# Review of minibinder mutations against an ead/Ea22-like family protein

The target was an ead/Ea22-like family protein from the Enterobacter cloacae complex.

Target sequence (possibly one domain of the protein): MSNIDKHALREAAEKALPAMQRLLMMPNDELFDEVLLNVDGDVDAANAFNLLAGPENVLALLDELEAAEKRIAEHDRKCDEQYLLGMRAGWNFGTLEDADGFDAAYASRSKLIEAERAATAGKGEAS

Starting binder sequence: SSEELLKIVRTLLEATQANTALMQRFIDSGKAKSPESRKYLEEQKKATDRLSAYLEKLEKKLQ

Predicted starting complex, target first:
């Protein structure tokens, strides 16, 4: 989540929720008295949450989460496809008794996997 | 993790629901009469509905 810091949003929501619940428990006479509302900073906490979590930001977060889920599902389908292809290749090498072909294919795939892991680890440190 | 995301989404949903209730109460009492306030409330309810649907989906995944 690049534009919305999930940790900051969680912290703001955690602070604002009890403050807003206390405001909701107030009778109208007290709730609409602006001088008394901000005892303990409840209105400030609610306003800070509203700045971060307005409808536009909530919808953008949900769009990002749904897009991320689609990318994960597509990756999982690709992994399943590669697994089945590997099963077929292994069966073909076995029935042909081609141990050298199997070893070469396995080593080639293992090298690609190691290269992808190294590239992904580098992305986790972007600052 | 999926459990950390669930906790974030649940807290956010509860906070947006509480905020929506406060806004509704201000509008119902006549303290916020502008068309902008009513439009914001409607947009907030729409976002809350999507957030609730997303939370329900996450809870299913963790069963």
């Amino acid at each position: 989540m690049s534009n919305i810091d999930k940790h900051a949003l969680r912290e703001a929501a955690e602070k604002a929720l009890p403050a807003m619940q206390r405001l909701l428990m107030m009778p109208n006479d007290e709730l609409f008295d602006e001088v008394l509302l901000n005892v303990d900073g409840d209105v400030d906490a609610a306003n800070a949450f509203n700045l971060l979590a307005g409808p536009e930001n909530v919808l953008a977060l949900l769009d990002e989460l749904e897009a991320a889920e689609k990318r994960i599902a597509e990756h999982d389908r690709k992994c399943d496809e590669q697994y089945l292809l590997g099963m077929r290749a292994g069966w073909n090498f076995g029935t042909l008794e081609d141990a050298d072909g199997f070893d070469a294919a396995y080593a080639s795939r293992s090298k690609l996997i190691e290269a992808e892991r190294a590239a992904t680890a580098g992305k986790g440190e972007a600052s | 993790s999926s459990e950390e995301l669930l906790k974030i989404v649940r807290t956010l949903l509860e906070a947006t629901q509480a905020n929506t209730a406060l806004m509704q109460r201000f509008i119902d009492s006549g303290k916020a009469k502008s068309p902008e306030s009513r439009k914001y409330l409607e947009e907030q309810k729409k976002a809350t509905d999507r957030l609730s649907a997303y939370l329900e989906k996450l809870e299913k995944k963790l069963q």

Every structure and outcome here reflects a computed prediction of the interface rather than a laboratory measurement.

## 1. Ser37Ala

Ser37Ala, in the binder's second helix, was predicted to be tolerated. Neither serine nor alanine made a steady contact with the target, so the hydroxyl probably contributed little to the interface. Elsewhere, binder Lys61 lost its salt bridge to target Glu69 at no evident cost. The starting sequence remained the best design so far.

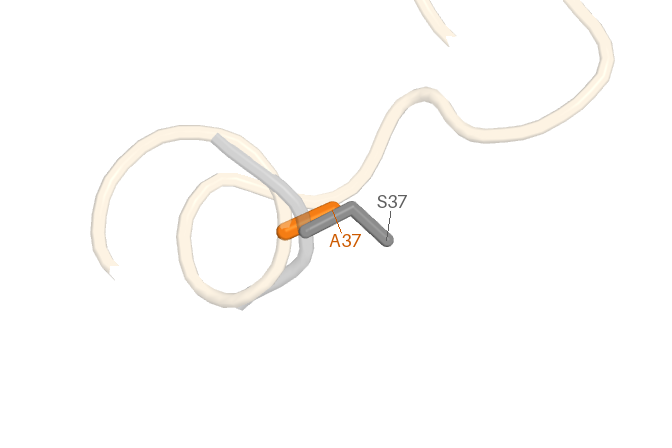
Ser37Ala is shown with the old side chain in gray and the new one in orange; target residues are blue in the close-ups, but none lies near enough to appear here. Each close-up shows one of several predicted models, with close polar atoms joined by dashes; the description keeps to bonds found in a majority of the models.

## 2. Ser29Trp

Predicted affinity was about the same with Ser29Trp, in the binder's first helix. Serine rested against target Phe32, and tryptophan kept that contact while also reaching target Asn28. Binder Gln44 gained a hydrogen bond to the backbone of target Ala53 as well. The added contacts brought no clear benefit, and the mutation was not kept.

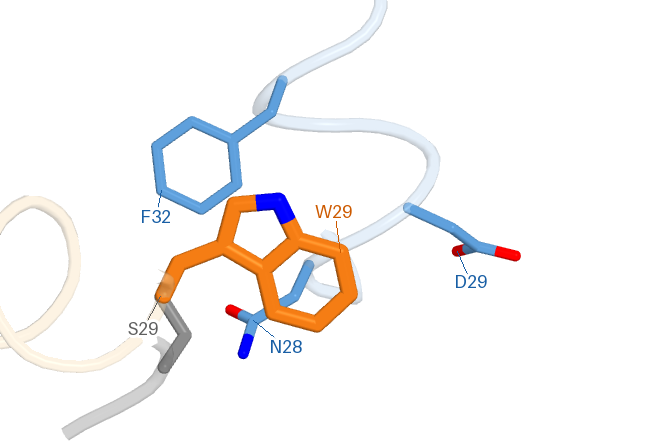
Binder Ser29Trp beside target Asn28, Asp29 and Phe32.

## 3. Ala15Phe

The first-helix mutation Ala15Phe was predicted to be damaging. Alanine's methyl group lay against target Ala13 and Phe49, whereas the variant could not be placed reliably on the target. The likely explanation was that this close approach left too little room for an aromatic ring. The binder kept Ala15.

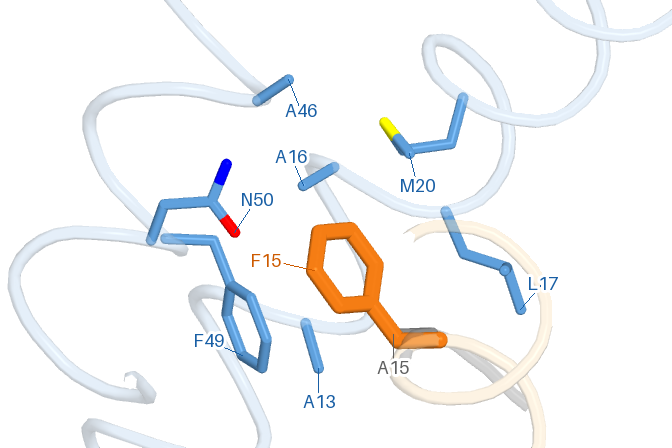
Binder Ala15Phe among target residues including Ala13, Leu17, Met20 and Phe49.

## 4. Arg50Lys

Arg50Lys, in the second helix, left predicted affinity essentially unchanged. Arginine lay along target Leu62 and formed salt bridges with target Asp63 and Glu66. Lysine kept the positive charge but lost the bridges and only grazed target Leu59 and Leu62. Meanwhile, binder Gln44 gained a hydrogen bond to the backbone of target Ala53. Either that bond compensated or the bridges were worth little, as is common for ion pairs exposed to water. Arginine was retained.

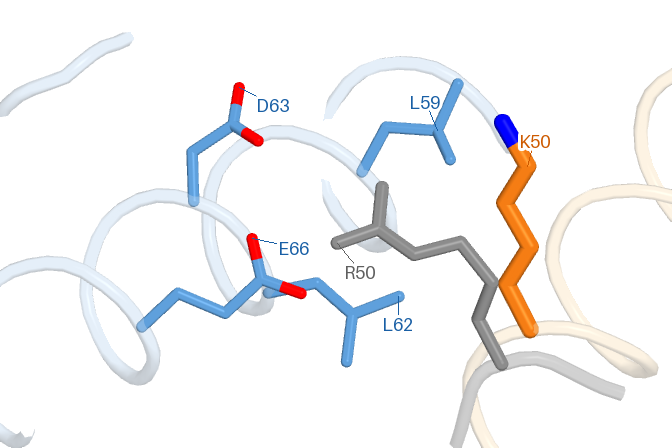
Binder Arg50Lys with target Leu59, Leu62, Asp63 and Glu66.

## 5. Arg50Trp

With Arg50Trp at the same position, predicted affinity was lower than for the best design so far. Tryptophan could not offer arginine's charge to target Asp63 and Glu66, and no dependable arrangement emerged to show what it did instead. Since lysine had given up the salt bridges without penalty, the bulky ring or the loss of positive charge near an acidic patch seemed the more plausible cause. The variant was dropped.

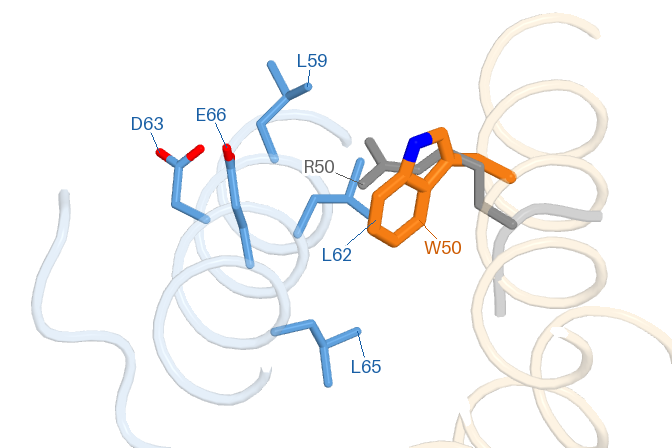
Binder Arg50Trp with target Leu59, Leu62, Asp63, Leu65 and Glu66.

## 6. Leu51Gly

Predicted affinity was lower for Leu51Gly, also in the second helix. The original leucine made a hydrophobic contact with target Leu62, but the variant's position was too uncertain for its contacts to be read. Glycine both removes the side chain and tends to destabilize a helix, so either effect could have been responsible. Binder Leu51 stayed.

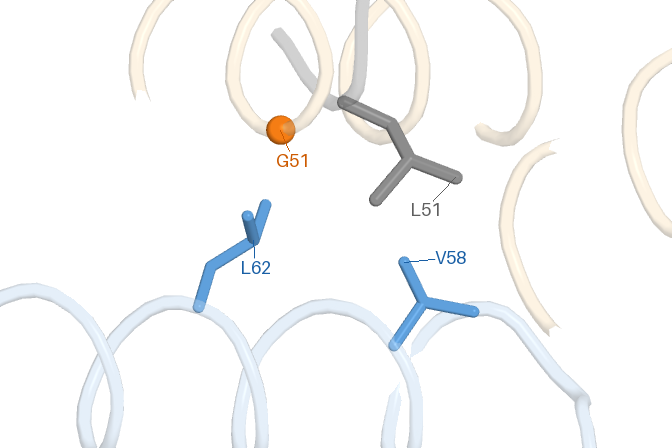
Binder Leu51Gly next to target Val58 and Leu62.

## 7. Arg25Phe

Arg25Phe, in the first helix, was predicted to be severely damaging. Arginine formed hydrogen bonds to the backbone of target Leu24 and Met26, where a helix gave way to a loop, and also to target Asn28. The phenylalanine variant yielded no trustworthy bound structure. Backbone carbonyls at the end of a helix often need a hydrogen-bond donor, which a phenyl ring cannot supply, and this probably explained the loss. The mutation was rejected.

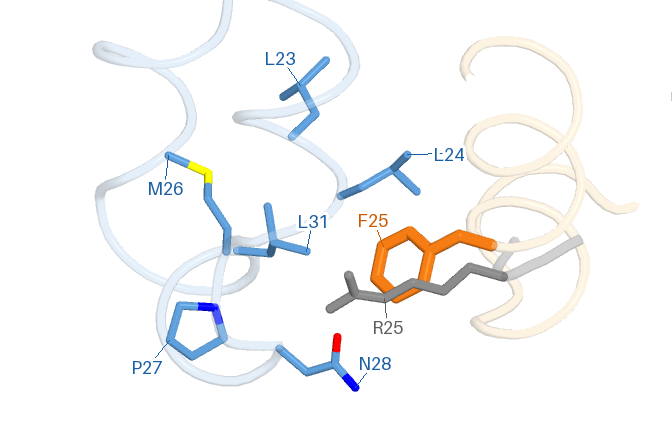
Binder Arg25Phe near target residues including Leu24, Met26 and Asn28.

## 8. Thr11Leu

Thr11Leu, in the first helix, was predicted to be advantageous. Threonine touched target Ala13 and Glu14, and leucine preserved those contacts while extending to target Leu17. The longer nonpolar side chain probably buried more of the target's hydrophobic surface, and leucine's greater preference for helices may also have helped. This variant became the best design so far.

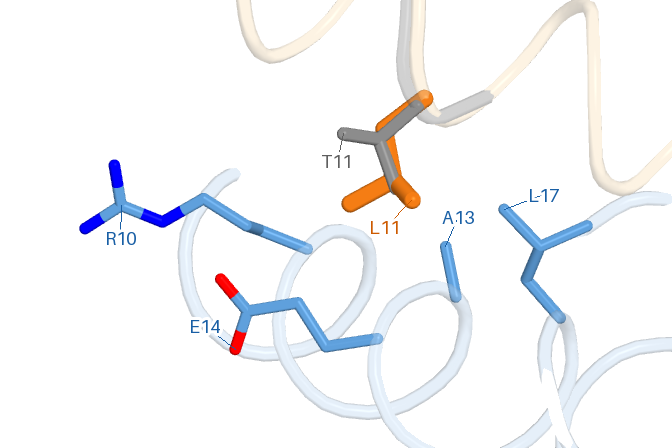
Binder Thr11Leu with target Arg10, Ala13, Glu14 and Leu17.

## 9. Ala15Leu

Adding Ala15Leu to the new best design made predicted affinity far lower. Binder Ala15 sat against target Phe49 in that design, and with leucine the complex could not be modelled with confidence. Together with the phenylalanine result, this suggested a space too tight for large side chains, even hydrophobic ones. The contacts did not explain why leucine carried the heavier penalty. Alanine was again retained.

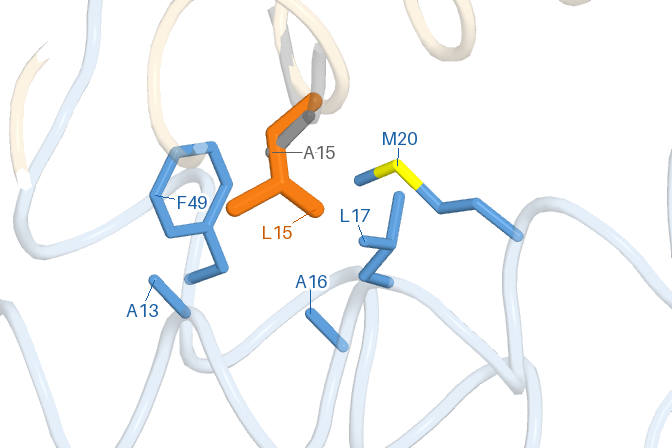
Binder Ala15Leu among target Ala13, Ala16, Leu17, Met20 and Phe49.

## 10. Asn19Ser

Predicted affinity was higher with Asn19Ser, in the first helix. Both asparagine and serine touched target Met20 and formed a hydrogen bond with target Asn50, so the contacts alone did not account for the gain. Possibly the shorter side chain made the bond with less crowding or less loss of flexibility. The mutation was carried forward, making Thr11Leu + Asn19Ser the best design so far.

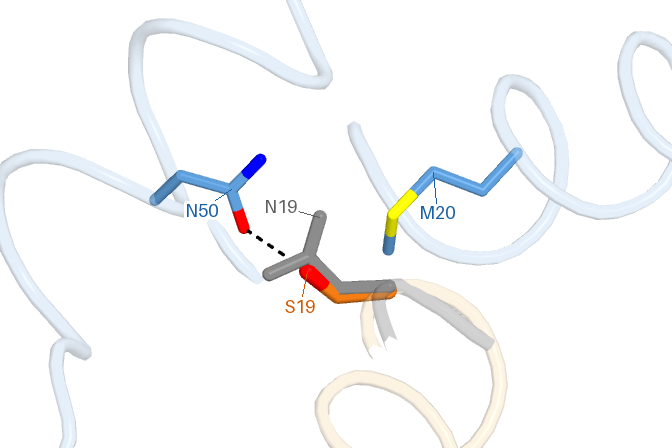
Binder Asn19Ser beside target Met20 and Asn50.

## 11. Lys7Glu

The charge reversal Lys7Glu, early in the first helix, was predicted to be tolerated. Neither side chain engaged the target consistently, which suggested that the position faced solvent and that its charge mattered little to the interface. The best design so far kept its lysine.

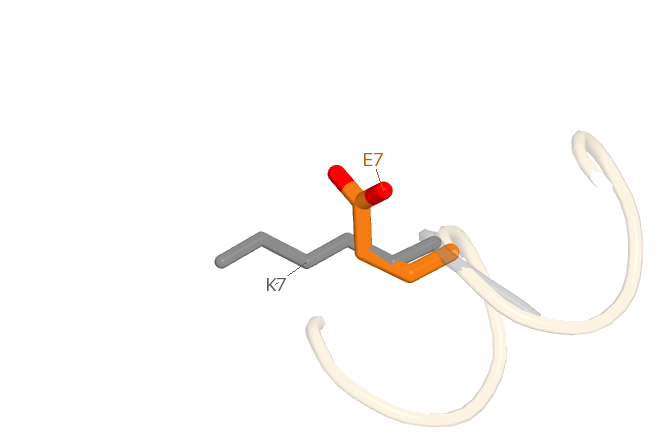
Binder Lys7Glu, with no target residue close enough to be drawn.

## 12. Tyr40Leu

Tyr40Leu, in the second helix, made no appreciable difference to predicted affinity. Leucine took over tyrosine's contact with target Pro55, implying that a nonpolar surface was sufficient without the ring or hydroxyl. The salt bridge from binder Lys61 to target Glu69 disappeared, again with no apparent consequence. The mutation was not adopted.

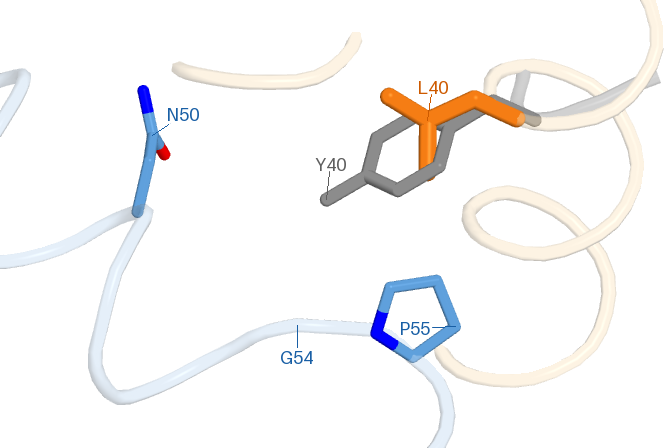
Binder Tyr40Leu near target Asn50, Gly54 and Pro55.

## 13. Ile8Phe

For Ile8Phe, near the start of the first helix, predicted affinity was higher. Isoleucine had contacted only target Arg10, while phenylalanine also reached target Leu9 and Leu61. The ring appeared to fill a hydrophobic space between target helices that isoleucine was too short to occupy. The gain came despite the loss of binder Lys61's salt bridge to target Glu69. The best design so far became Ile8Phe + Thr11Leu + Asn19Ser.

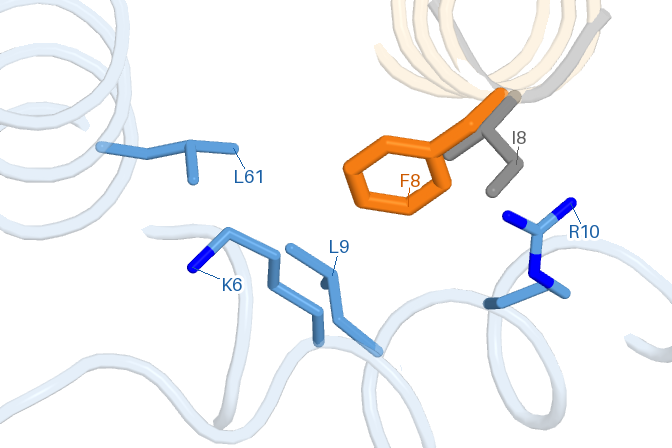
Binder Ile8Phe with target Lys6, Leu9, Arg10 and Leu61.

## 14. Lys61His

Near the end of the second helix, Lys61His was predicted to be tolerated. By this stage the lysine only brushed target Glu69, and histidine made no lasting contact at all. There was apparently little left to lose at this edge of the interface, and the best design so far was unchanged.

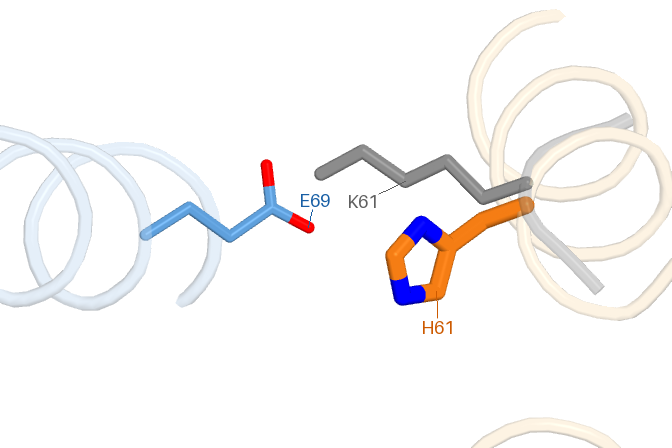
Binder Lys61His and target Glu69.

## 15. Phe26Met

Predicted affinity held roughly steady with Phe26Met, in the first helix. Phenylalanine covered target Leu31, Phe32 and Val35, whereas methionine met only Phe32. A flexible hydrophobic side chain that preserved this contact seemed adequate, although the contacts did not reveal why the narrower coverage cost nothing. The binder kept Phe26.

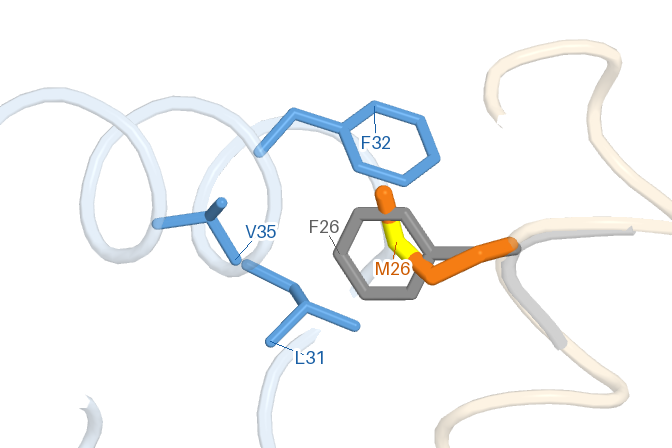
Binder Phe26Met beside target Leu31, Phe32 and Val35.

## 16. Arg50Lys

Arg50Lys, now made in the Ile8Phe + Thr11Leu + Asn19Ser design, was once more predicted to be tolerated. Arginine leaned on target Leu59 and Leu62 and paired with target Asp63 and Glu66. Lysine made only glancing contact with the leucines, while binder Lys61 regained its salt bridge to target Glu69. The repeat supported the view that arginine's bridges were dispensable, though a gain elsewhere could have compensated each time. The mutation was not kept.

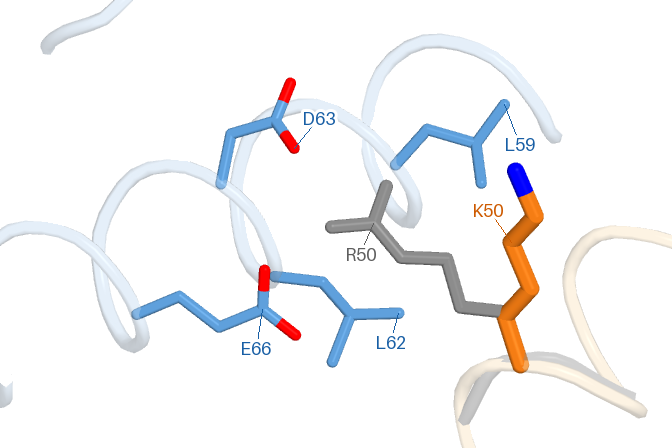
Binder Arg50Lys alongside target Leu59, Leu62, Asp63 and Glu66.

## 17. Ala32Glu

Ala32Glu, in the loop joining the binder's helices, gave about the same predicted affinity. Neither residue had a stable partner on the target, so the added carboxylate probably pointed into water. Alanine stayed in place.

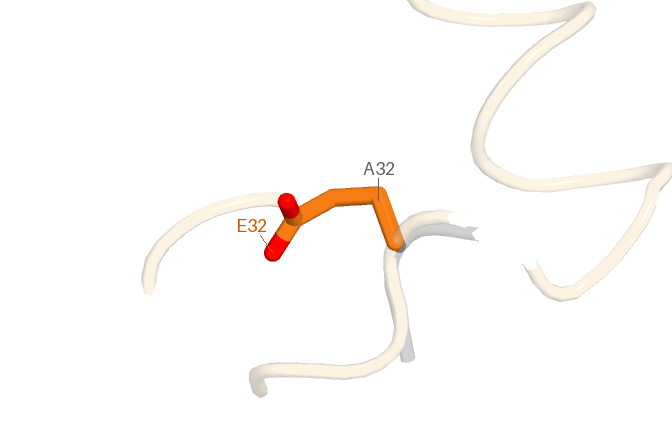
Binder Ala32Glu, with no target residue within drawing range.

## 18. Leu22Ile

The first-helix mutation Leu22Ile left predicted affinity much as it was. Leucine nestled among target Met20, Leu23, Leu24 and Leu31, and isoleucine kept all but Leu31. Equal in size but branched closer to the backbone, it apparently covered enough of this hydrophobic patch. It was not carried forward.

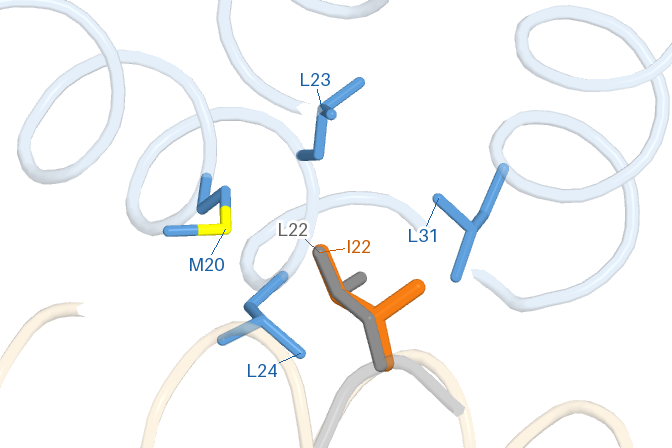
Binder Leu22Ile among target Met20, Leu23, Leu24 and Leu31.

## The final design

The best design overall was Ile8Phe + Thr11Leu + Asn19Ser, with every retained mutation in the first helix. Its predicted affinity was far higher than that of the starting design, and its interface was modelled with confidence.

Final binder sequence: SSEELLKFVRLLLEATQASTALMQRFIDSGKAKSPESRKYLEEQKKATDRLSAYLEKLEKKLQ

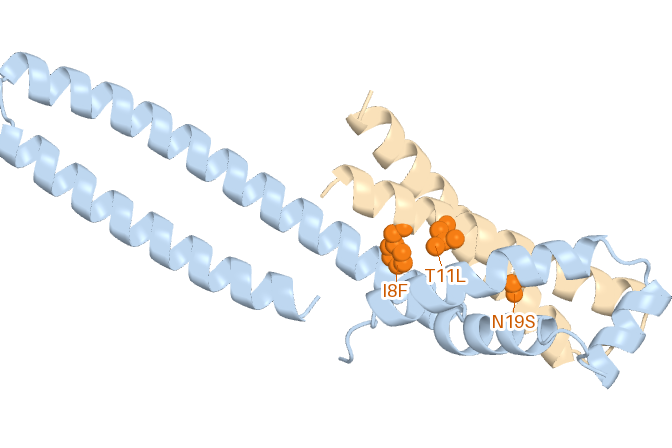
The whole final complex, with the target in pale blue, the binder in pale orange and the side chains that differ from the start as orange spheres.

## What this target wants from a binder

Along the binder's first helix, the predictions favored hydrophobic side chains that reached more of the target: Phe8 against target Leu9, Arg10 and Leu61, and Leu11 against target Ala13, Glu14 and Leu17. Farther along they favored small residues, with Ala15 facing target Phe49 and Ser19 hydrogen-bonding to target Asn50. Binder Arg25 appeared to be a key polar anchor, donating hydrogen bonds to the backbone of target Leu24 and Met26 and to Asn28. Binder positions 22 and 26 covered the target's nonpolar surface around Met20, Leu24 and Phe32, and each accepted another hydrophobic residue.

On the second helix, the predictions favored keeping binder Leu51 against target Val58 and Leu62. They accepted tyrosine or leucine at binder position 40, beside target Pro55, and arginine or lysine at position 50, near target Asp63 and Glu66. Individual salt bridges seemed to matter little, and the mutations tried at binder positions 7, 29, 32, 37 and 61 offered no predicted gain.

The predictions argued against a large side chain at binder position 15, an aromatic replacement for Arg25 or Arg50, and glycine at position 51. Added hydrophobic bulk seemed to help only where there was room for it and a nonpolar target surface within reach.